# Side-chain substitutions in a minibinder against a PepSY domain

The site on this PepSY domain-containing protein from Rhodospirillales posed a mixed chemical problem. Its helices and strands presented nonpolar side chains among acidic groups and exposed backbone, so a binder had to cover greasy surface without leaving polar groups stranded. All complexes described here were modelled, and all binding outcomes were predicted from them rather than measured.

Target sequence: MQPSALFLSLFLAAAPSAMADSISQDEAREAVKKGDIRPLSDAIAKAESAYQGHLLDAELEREDGKYVYEIKIMTKEGWRRKLYLDAQTLDILKEKAKPPQQKSDSDKKGK

Starting minibinder, 77 residues: QRLRFFSDPRVYRRTFQRALRLADRFFPDVSDRELGEVIREQFREARRSGEYAEDEVELFRIIFQRAVEVLEARQAQ

The predicted pose of the binder on its target:
């Protein structure tokens, strides 16, 4: 059965989707307690101040042996920005941006 | 200046559930009941203060960010 291996994880994907593409929540909490990473609130504040944006989502993951906050924000213009912050220093390591989803189509239609 | 999003139960429920789901991701040792109480208190405080959110994104940001601050403060004790 070709689809059985992929579809078996439907419920597992829902539960582990909160945990599976990053470190476990227990690992994250322990890292904060040890002072290895900054609290989530600090990471959110940094990302929002960088672009005057509003939080959409957050994840904590490990990349190349260091912890990285992935913070998604939306600007008032509707740009979605994903910032990767060094979880220890809150330095912005890289970022991605996507334009507002429907703005250009509406403008082209004459309004 | 009417907080129209607080008068729409679908917006309230959607924002609450999103905040709860994300808070559970970062505070797994806190029961869903306690997470919910913290989030509900942020709604109550924003309403009492007469605060205004321009859209659902800003509403979520305000509610979740303040809930995180409370939860982190509790963990530091």
């Amino acid at each position: 059965m070709q689809p059985s291996a992929l579809f078996l994880s439907l419920f597992l994907a829902a539960a582990p989707s909160a945990m599976a593409d990053s470190i476990s929540q227990d690992e994250a909490r322990e890292a904060v307690k040890k002072g290895d990473i900054r609290p989530l609130s600090d990471a959110i504040a940094k990302a929002e101040s960088a672009y005057q944006g509003h939080l959409l989502d957050a994840e904590l993951e490990r990349e190349d042996g260091k912890y990285v906050y992935e913070i998604k924000i939306m600007t008032k213009e509707g740009w979605r920005r994903k910032l990767y912050l060094d979880a220890q220093t809150l330095d912005i390591l890289k970022e991605k941006a996507k334009p507002p989803q429907q703005k250009s189509d509406s403008d082209k239609k004459g309004k | 200046q009417r907080l129209r999003f607080f008068s729409d139960p679908r917006v309230y429920r959607r924002t609450f559930q999103r905040a709860l789901r994300l808070a559970d991701r970062f505070f797994p040792d806190v029961s869903d009941r306690e997470l919910g109480e913290v989030i509900r208190e942020q709604f109550r405080e924003a309403r009492r203060s007469g605060e205004y959110a321009e859209d659902e994104v800003e509403l979520f940001r305000i509610i979740f960010q303040r809930a995180v601050e409370v939860l982190e403060a509790r963990q530091a004790q």

The binder engaged mainly through two helices. Helix 1 met the target strand from L56 to E59, while helix 3 covered target L40, S41, I44, E48 and H54 to L56. Each step made substitutions in the best design so far, called the template. Substituted positions always belong to the binder.

## 1. E69L

E69, in helix 3, only grazed target S41. With E69L, predicted binding improved, and the variant became the template. Leucine made the same marginal contact, so the contacts did not explain the gain. Removing a negative charge near an acidic surface may have helped.

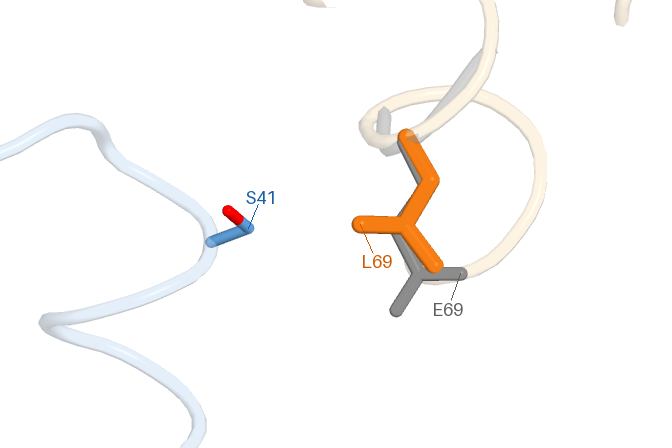
E69L beside target S41, with the old side chain in gray, the new one in orange and the target's residues in blue. Only one of the repeated predictions is pictured each time, with dashes for its possible hydrogen bonds; some don't hold up in repeat predictions, and the text doesn't count them.

## 2. F26M+E72H

F26, in helix 1, lay against target L40, A58, E59 and L60. E72, in helix 3, hydrogen-bonded to the backbone of target L40 and S41 and to the S41 side chain. For this variant, predicted affinity declined sharply, and the template was kept. No reliable pose emerged. Histidine probably could not reproduce the carboxylate's hydrogen bonds, and methionine may have filled the ring's space poorly, but the effects were not separable.

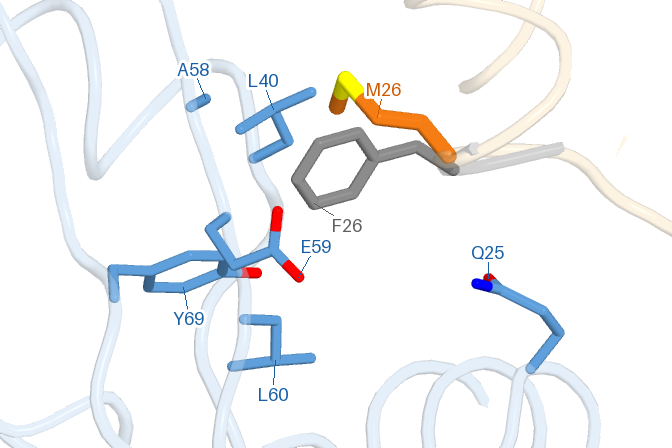
F26M overlaid on the template pose, near target L40, A58, E59 and L60.

## 3. L22M+E58K+F64Y

L22, in helix 1, brushed target D57 and A58. In helix 3, E58 rested on target H54, and F64 on target L40 and L55. In this variant, predicted recognition of the target was poorer than in the template, and nothing was carried forward.

M22 pressed more closely on target D57 and A58, K58 nearly lost target H54, and Y64 kept both leucine contacts. Binder D29 also ceased to lie near the like charge of target D26. The looser histidine contact, or the cost of placing a hydroxyl among leucines, may have outweighed any gains.

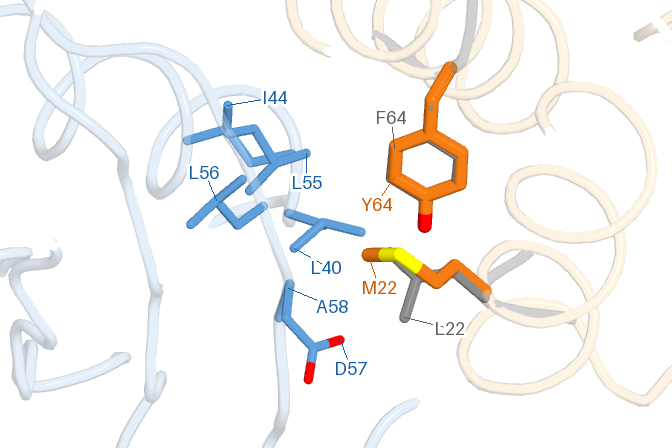
F64Y and L22M with target L40, L55, D57 and A58.

## 4. D29R+L69F

Loop residue D29 formed a salt bridge with target R29 but also lay near the acidic target D26. L69 lightly touched target S41. With D29R+L69F, predicted binding suffered, and the template stood. The new arginine paired with target E30 but sat beside target R29, while F69 had no persistent contact. The charge reversal appeared to trade one repulsion for another, although either substitution could have caused the decline.

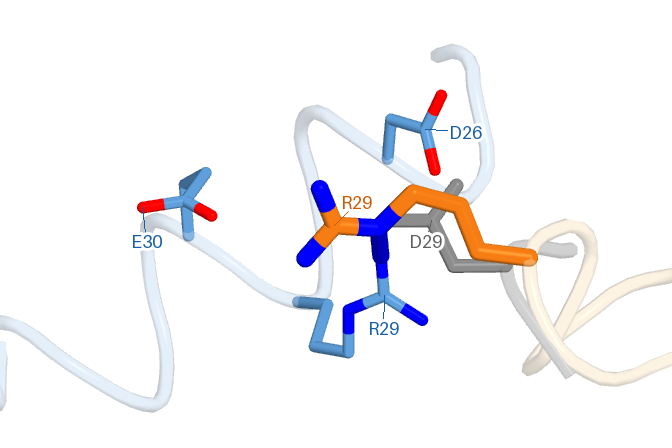
D29R with target D26, R29 and E30.

## 5. L22W

L22 made only glancing contact with target D57 and A58. For the L22W variant, computed affinity declined steeply, and leucine was retained. The binder could not be placed with confidence. This lone substitution showed that a lightly contacting position could still be sensitive. The bulky indole may have crowded the target strand or disturbed the binder's own packing.

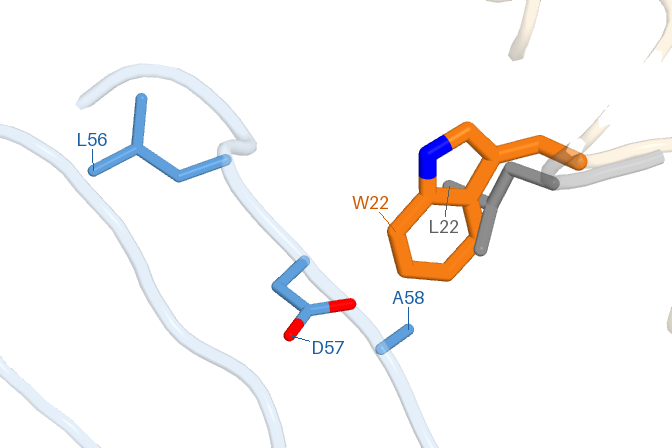
L22W with target L56, D57 and A58.

## 6. P28E+V68T

Loop residue P28 leaned on target Q25, and V68, in helix 3, on target L40 and S41. In this variant, modelled recognition was poorer than in the template, which was kept. Both new residues retained those partners, and binder F64 gained contact with target I44, so the contacts offered no clear cause. Losing proline's rigidity or setting a hydroxyl against target L40 might have been costly.

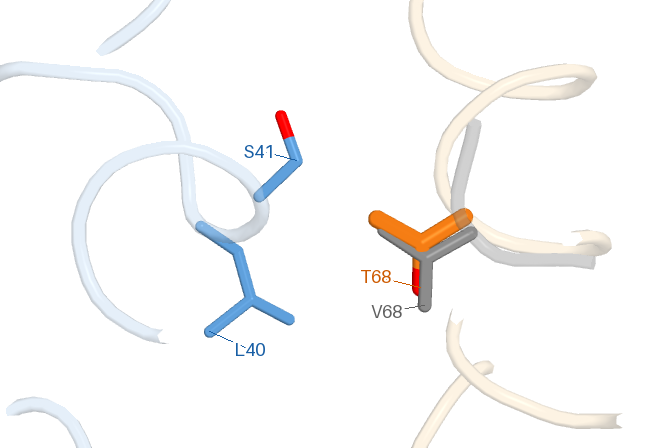
V68T with target L40 and S41.

## 7. S7N+D24K+R61A

Neither S7, in a loop, nor D24, in helix 1, touched the target consistently. R61, in helix 3, lay against target E48 and H54 and formed a salt bridge with the former. With these substitutions, predicted binding improved greatly, and all three entered the template.

N7 and K24 still lacked stable contacts, whereas A61 settled against target H54 and L55. The small side chain may have let helix 3 seat more snugly, more than repaying the lost salt bridge. D24K also made the binder more positive, which could suit an acidic site, so no single substitution could be credited.

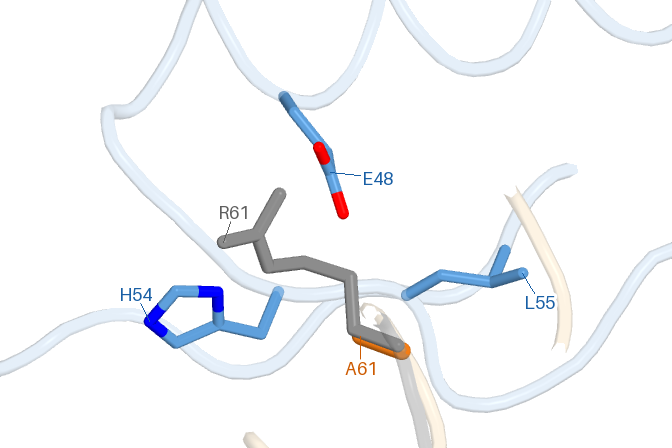
R61A with target E48, H54 and L55, the earlier binder overlaid on the variant's pose.

## 8. R25L+Q65W+E72M

R25, in helix 1, formed a salt bridge with target D57 and a hydrogen bond to the backbone of target A58. Q65, in helix 3, touched target I44 and hydrogen-bonded to target E48, while E72 bonded to target L40 and S41. For this variant, predicted affinity fell sharply, and the template was unchanged. There was no trustworthy pose to inspect. Leucine and methionine could not supply the polar bonds of R25 and E72, a plausible cause, though tryptophan's bulk may have contributed.

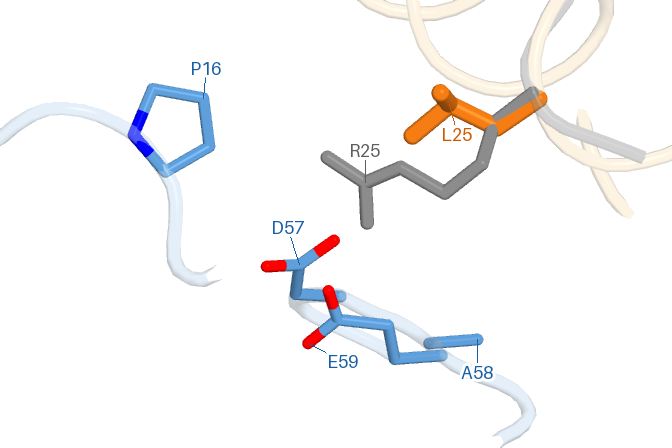
R25L overlaid on the template pose, near target D57, A58 and E59.

## 9. R18F+F26W

R18, in helix 1, hydrogen-bonded to the backbone of target L56, and F26 sat against target L40, A58 and E59. In this variant, predicted recognition was far poorer than in the template, and neither substitution was kept.

F18 made no lasting contact. W26 kept the old partners, reached target L60 and Y69, and hydrogen-bonded to the backbone of target A58, but binder F64 lost target L40. The larger ring may have gained its contacts at the expense of helix 3, and losing the R18 bond may also have mattered.

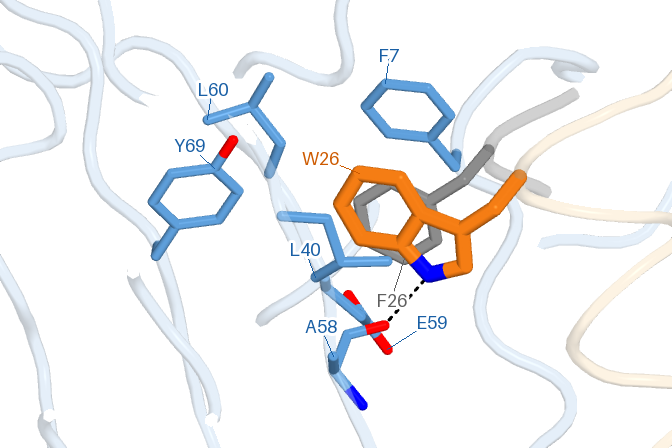
F26W with target L40, A58, E59, L60 and Y69.

## 10. L22Y+E72P

L22 skimmed target D57 and A58, and E72 held its hydrogen bonds to target L40 and S41. With L22Y+E72P, predicted binding suffered severely, and the template stood. The binder's placement was uncertain. Proline removed the carboxylate and probably distorted helix 3, while tyrosine may have been too bulky at position 22, as suspected for tryptophan.

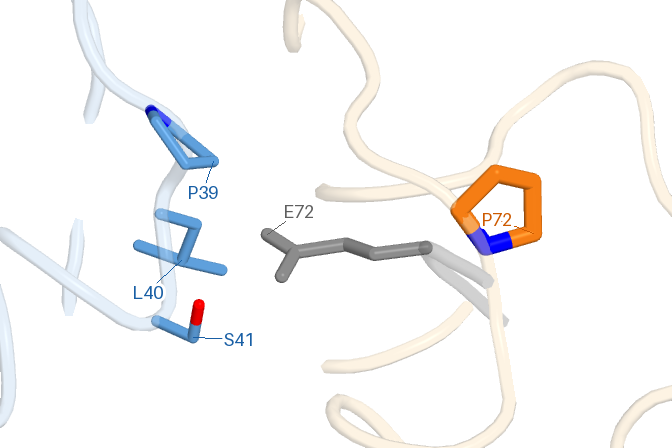
E72P overlaid on the template pose, near target P39, L40 and S41.

## 11. F6L+Q65R

Loop residue F6 had no regular target partner, and Q65 touched target I44 and hydrogen-bonded to target E48. For this variant, predicted affinity improved, and both substitutions joined the template. L6 likewise found no partner, while R65 gave up target I44 and formed a salt bridge with target E48. It may have usefully restored the charge pairing removed in step 7, although an indirect effect of F6L could not be excluded.

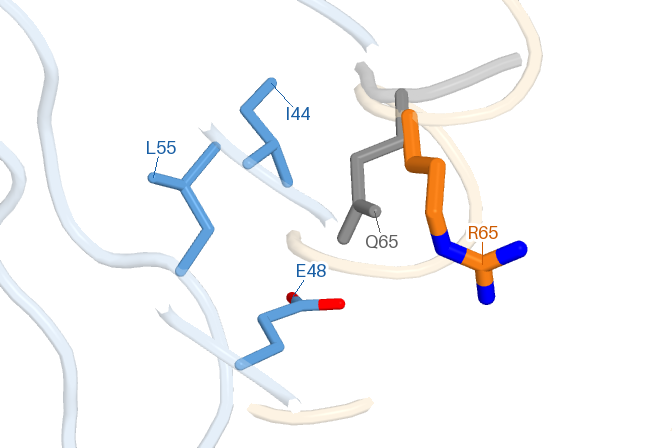
Q65R with target I44, E48 and L55.

## 12. R65M

R65 was paired with target E48. In the R65M variant, predicted recognition was about equal to that of the template, so arginine stayed. Methionine lost the salt bridge but lay along target S41, I44 and A45. Nonpolar packing apparently compensated for the charge pair, suggesting that a long, flexible side chain could serve here in either way.

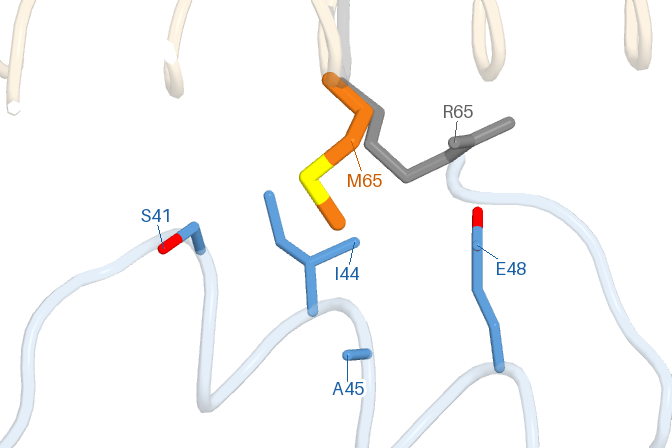
R65M with target S41, I44, A45 and E48.

## 13. R18M+F26Y+E58F

R18 bonded to the backbone of target L56, F26 contacted target L40, A58 and E59, and E58 rested on target H54. With these substitutions, computed binding suffered heavily, and none was adopted. No dependable pose was obtained. Methionine could not donate the arginine's hydrogen bond, and the tyrosine hydroxyl may have fitted poorly, but the share of each substitution, including E58F, remained unknown.

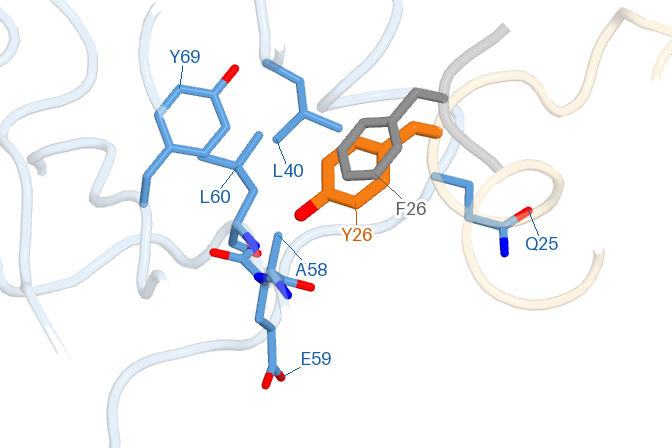
F26Y with target L40, A58, E59 and L60.

## 14. F26L+E72M

F26 covered target L40, A58 and E59, while E72 bonded to target L40 and S41. For this variant, predicted affinity declined drastically, and the template was retained. The complex had no well-defined arrangement. As in step 2, the ring and the carboxylate were removed together, suggesting that at least one was important without revealing which.

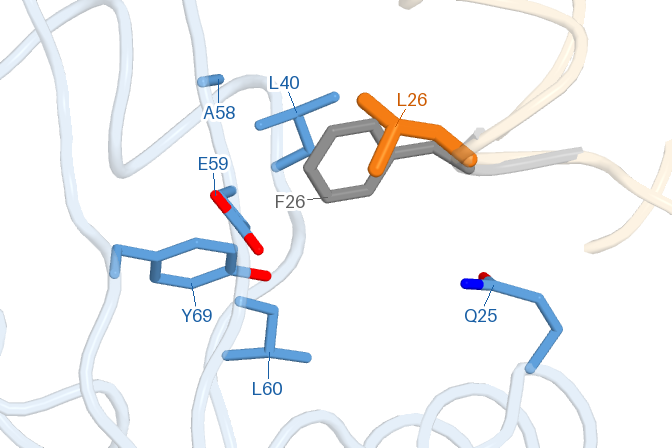
F26L overlaid on the template pose, near target L40, A58, E59 and L60.

## 15. N7Q+Q17G

Neither loop residue N7 nor Q17, in helix 1, had a sustained target contact. In this variant, predicted recognition roughly matched that of the template, which was left unchanged. The replacements also stayed off the interface. That probably explained the tolerance, even though glycine tends to weaken helices.

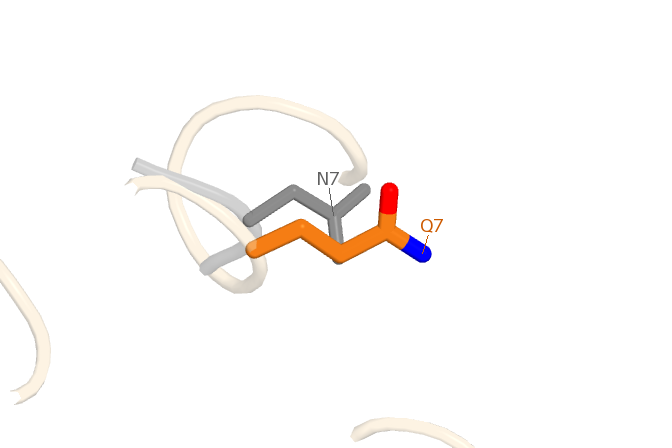
N7Q, with no target residue close enough to be drawn.

## 16. L22I+A61Q

L22 lightly touched target L55, D57 and A58, and A61 sat against target H54 and L55. With L22I+A61Q, predicted binding suffered greatly, and the template stood.

I22 packed more firmly against target D57 and A58. Q61 contacted target E48, H54 and L55 and hydrogen-bonded to the first two. Binder F26 gained target L60 and binder V57 gained target H54, but binder L69 lost target S41. These mostly added contacts did not explain the decline. A longer residue at position 61 may have shifted helix 3, or the β-branched isoleucine may have strained helix 1.

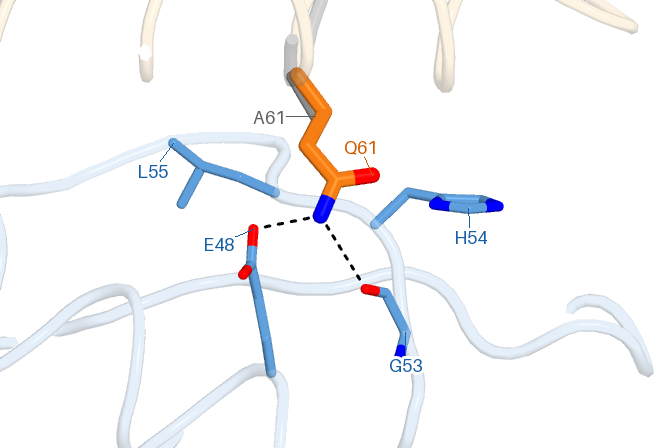
A61Q with target E48, G53, H54 and L55.

## The final design

The best design was the template from step 11. It carried F6L+S7N+D24K+R61A+Q65R+E69L, had a confidently modelled interface, and was predicted to bind far better than the starting design.

Final sequence: QRLRFLNDPRVYRRTFQRALRLAKRFFPDVSDRELGEVIREQFREARRSGEYAEDEVELFAIIFRRAVLVLEARQAQ

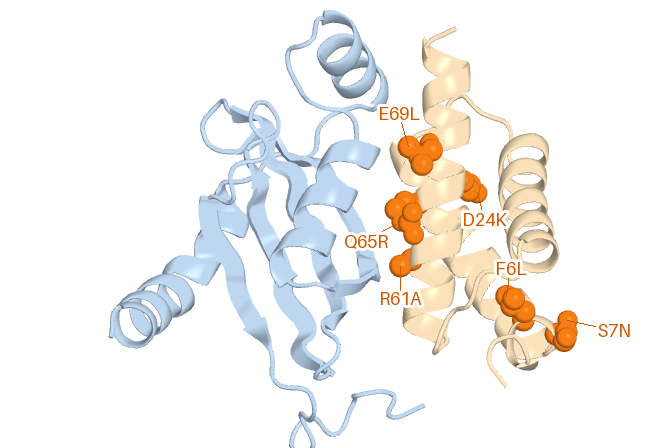
The final complex, with the target in pale blue, the binder in pale orange and side chains that differ from the start as orange spheres.

## What the target wanted from a binder

In helix 1, the predictions favored keeping R18 and R25 to bond with the target strand's backbone, with R25 also pairing with target D57. They favored F26 against target L40, A58 and E59, and leucine at position 22. Every variant altering these positions fared worse, although only L22W was tested alone. In the following loop, the best design kept P28 against target Q25 and D29 paired with target R29.

In helix 3, the favored face was largely nonpolar, with F60, A61, F64, V68 and L69 covering target L40, S41, I44 and H54 to L56. Leucine outperformed glutamate at position 69, and the small alanine appeared preferable at 61, though it was never isolated. Position 65 accepted either arginine for target E48 or methionine for the neighboring helix surface. The E72 carboxylate, which met the backbone at the start of a target helix, was a likely anchor.

The predictions argued against a large aromatic residue at position 22. On the weaker evidence of combined substitutions, they also discouraged replacing F26, removing the polar groups at 18, 25 and 72, lengthening the side chain at 61, and adding hydroxyls at 64 or 68. Overall, they favored a close fit with the backbone hydrogen bonds intact over simply adding contacts.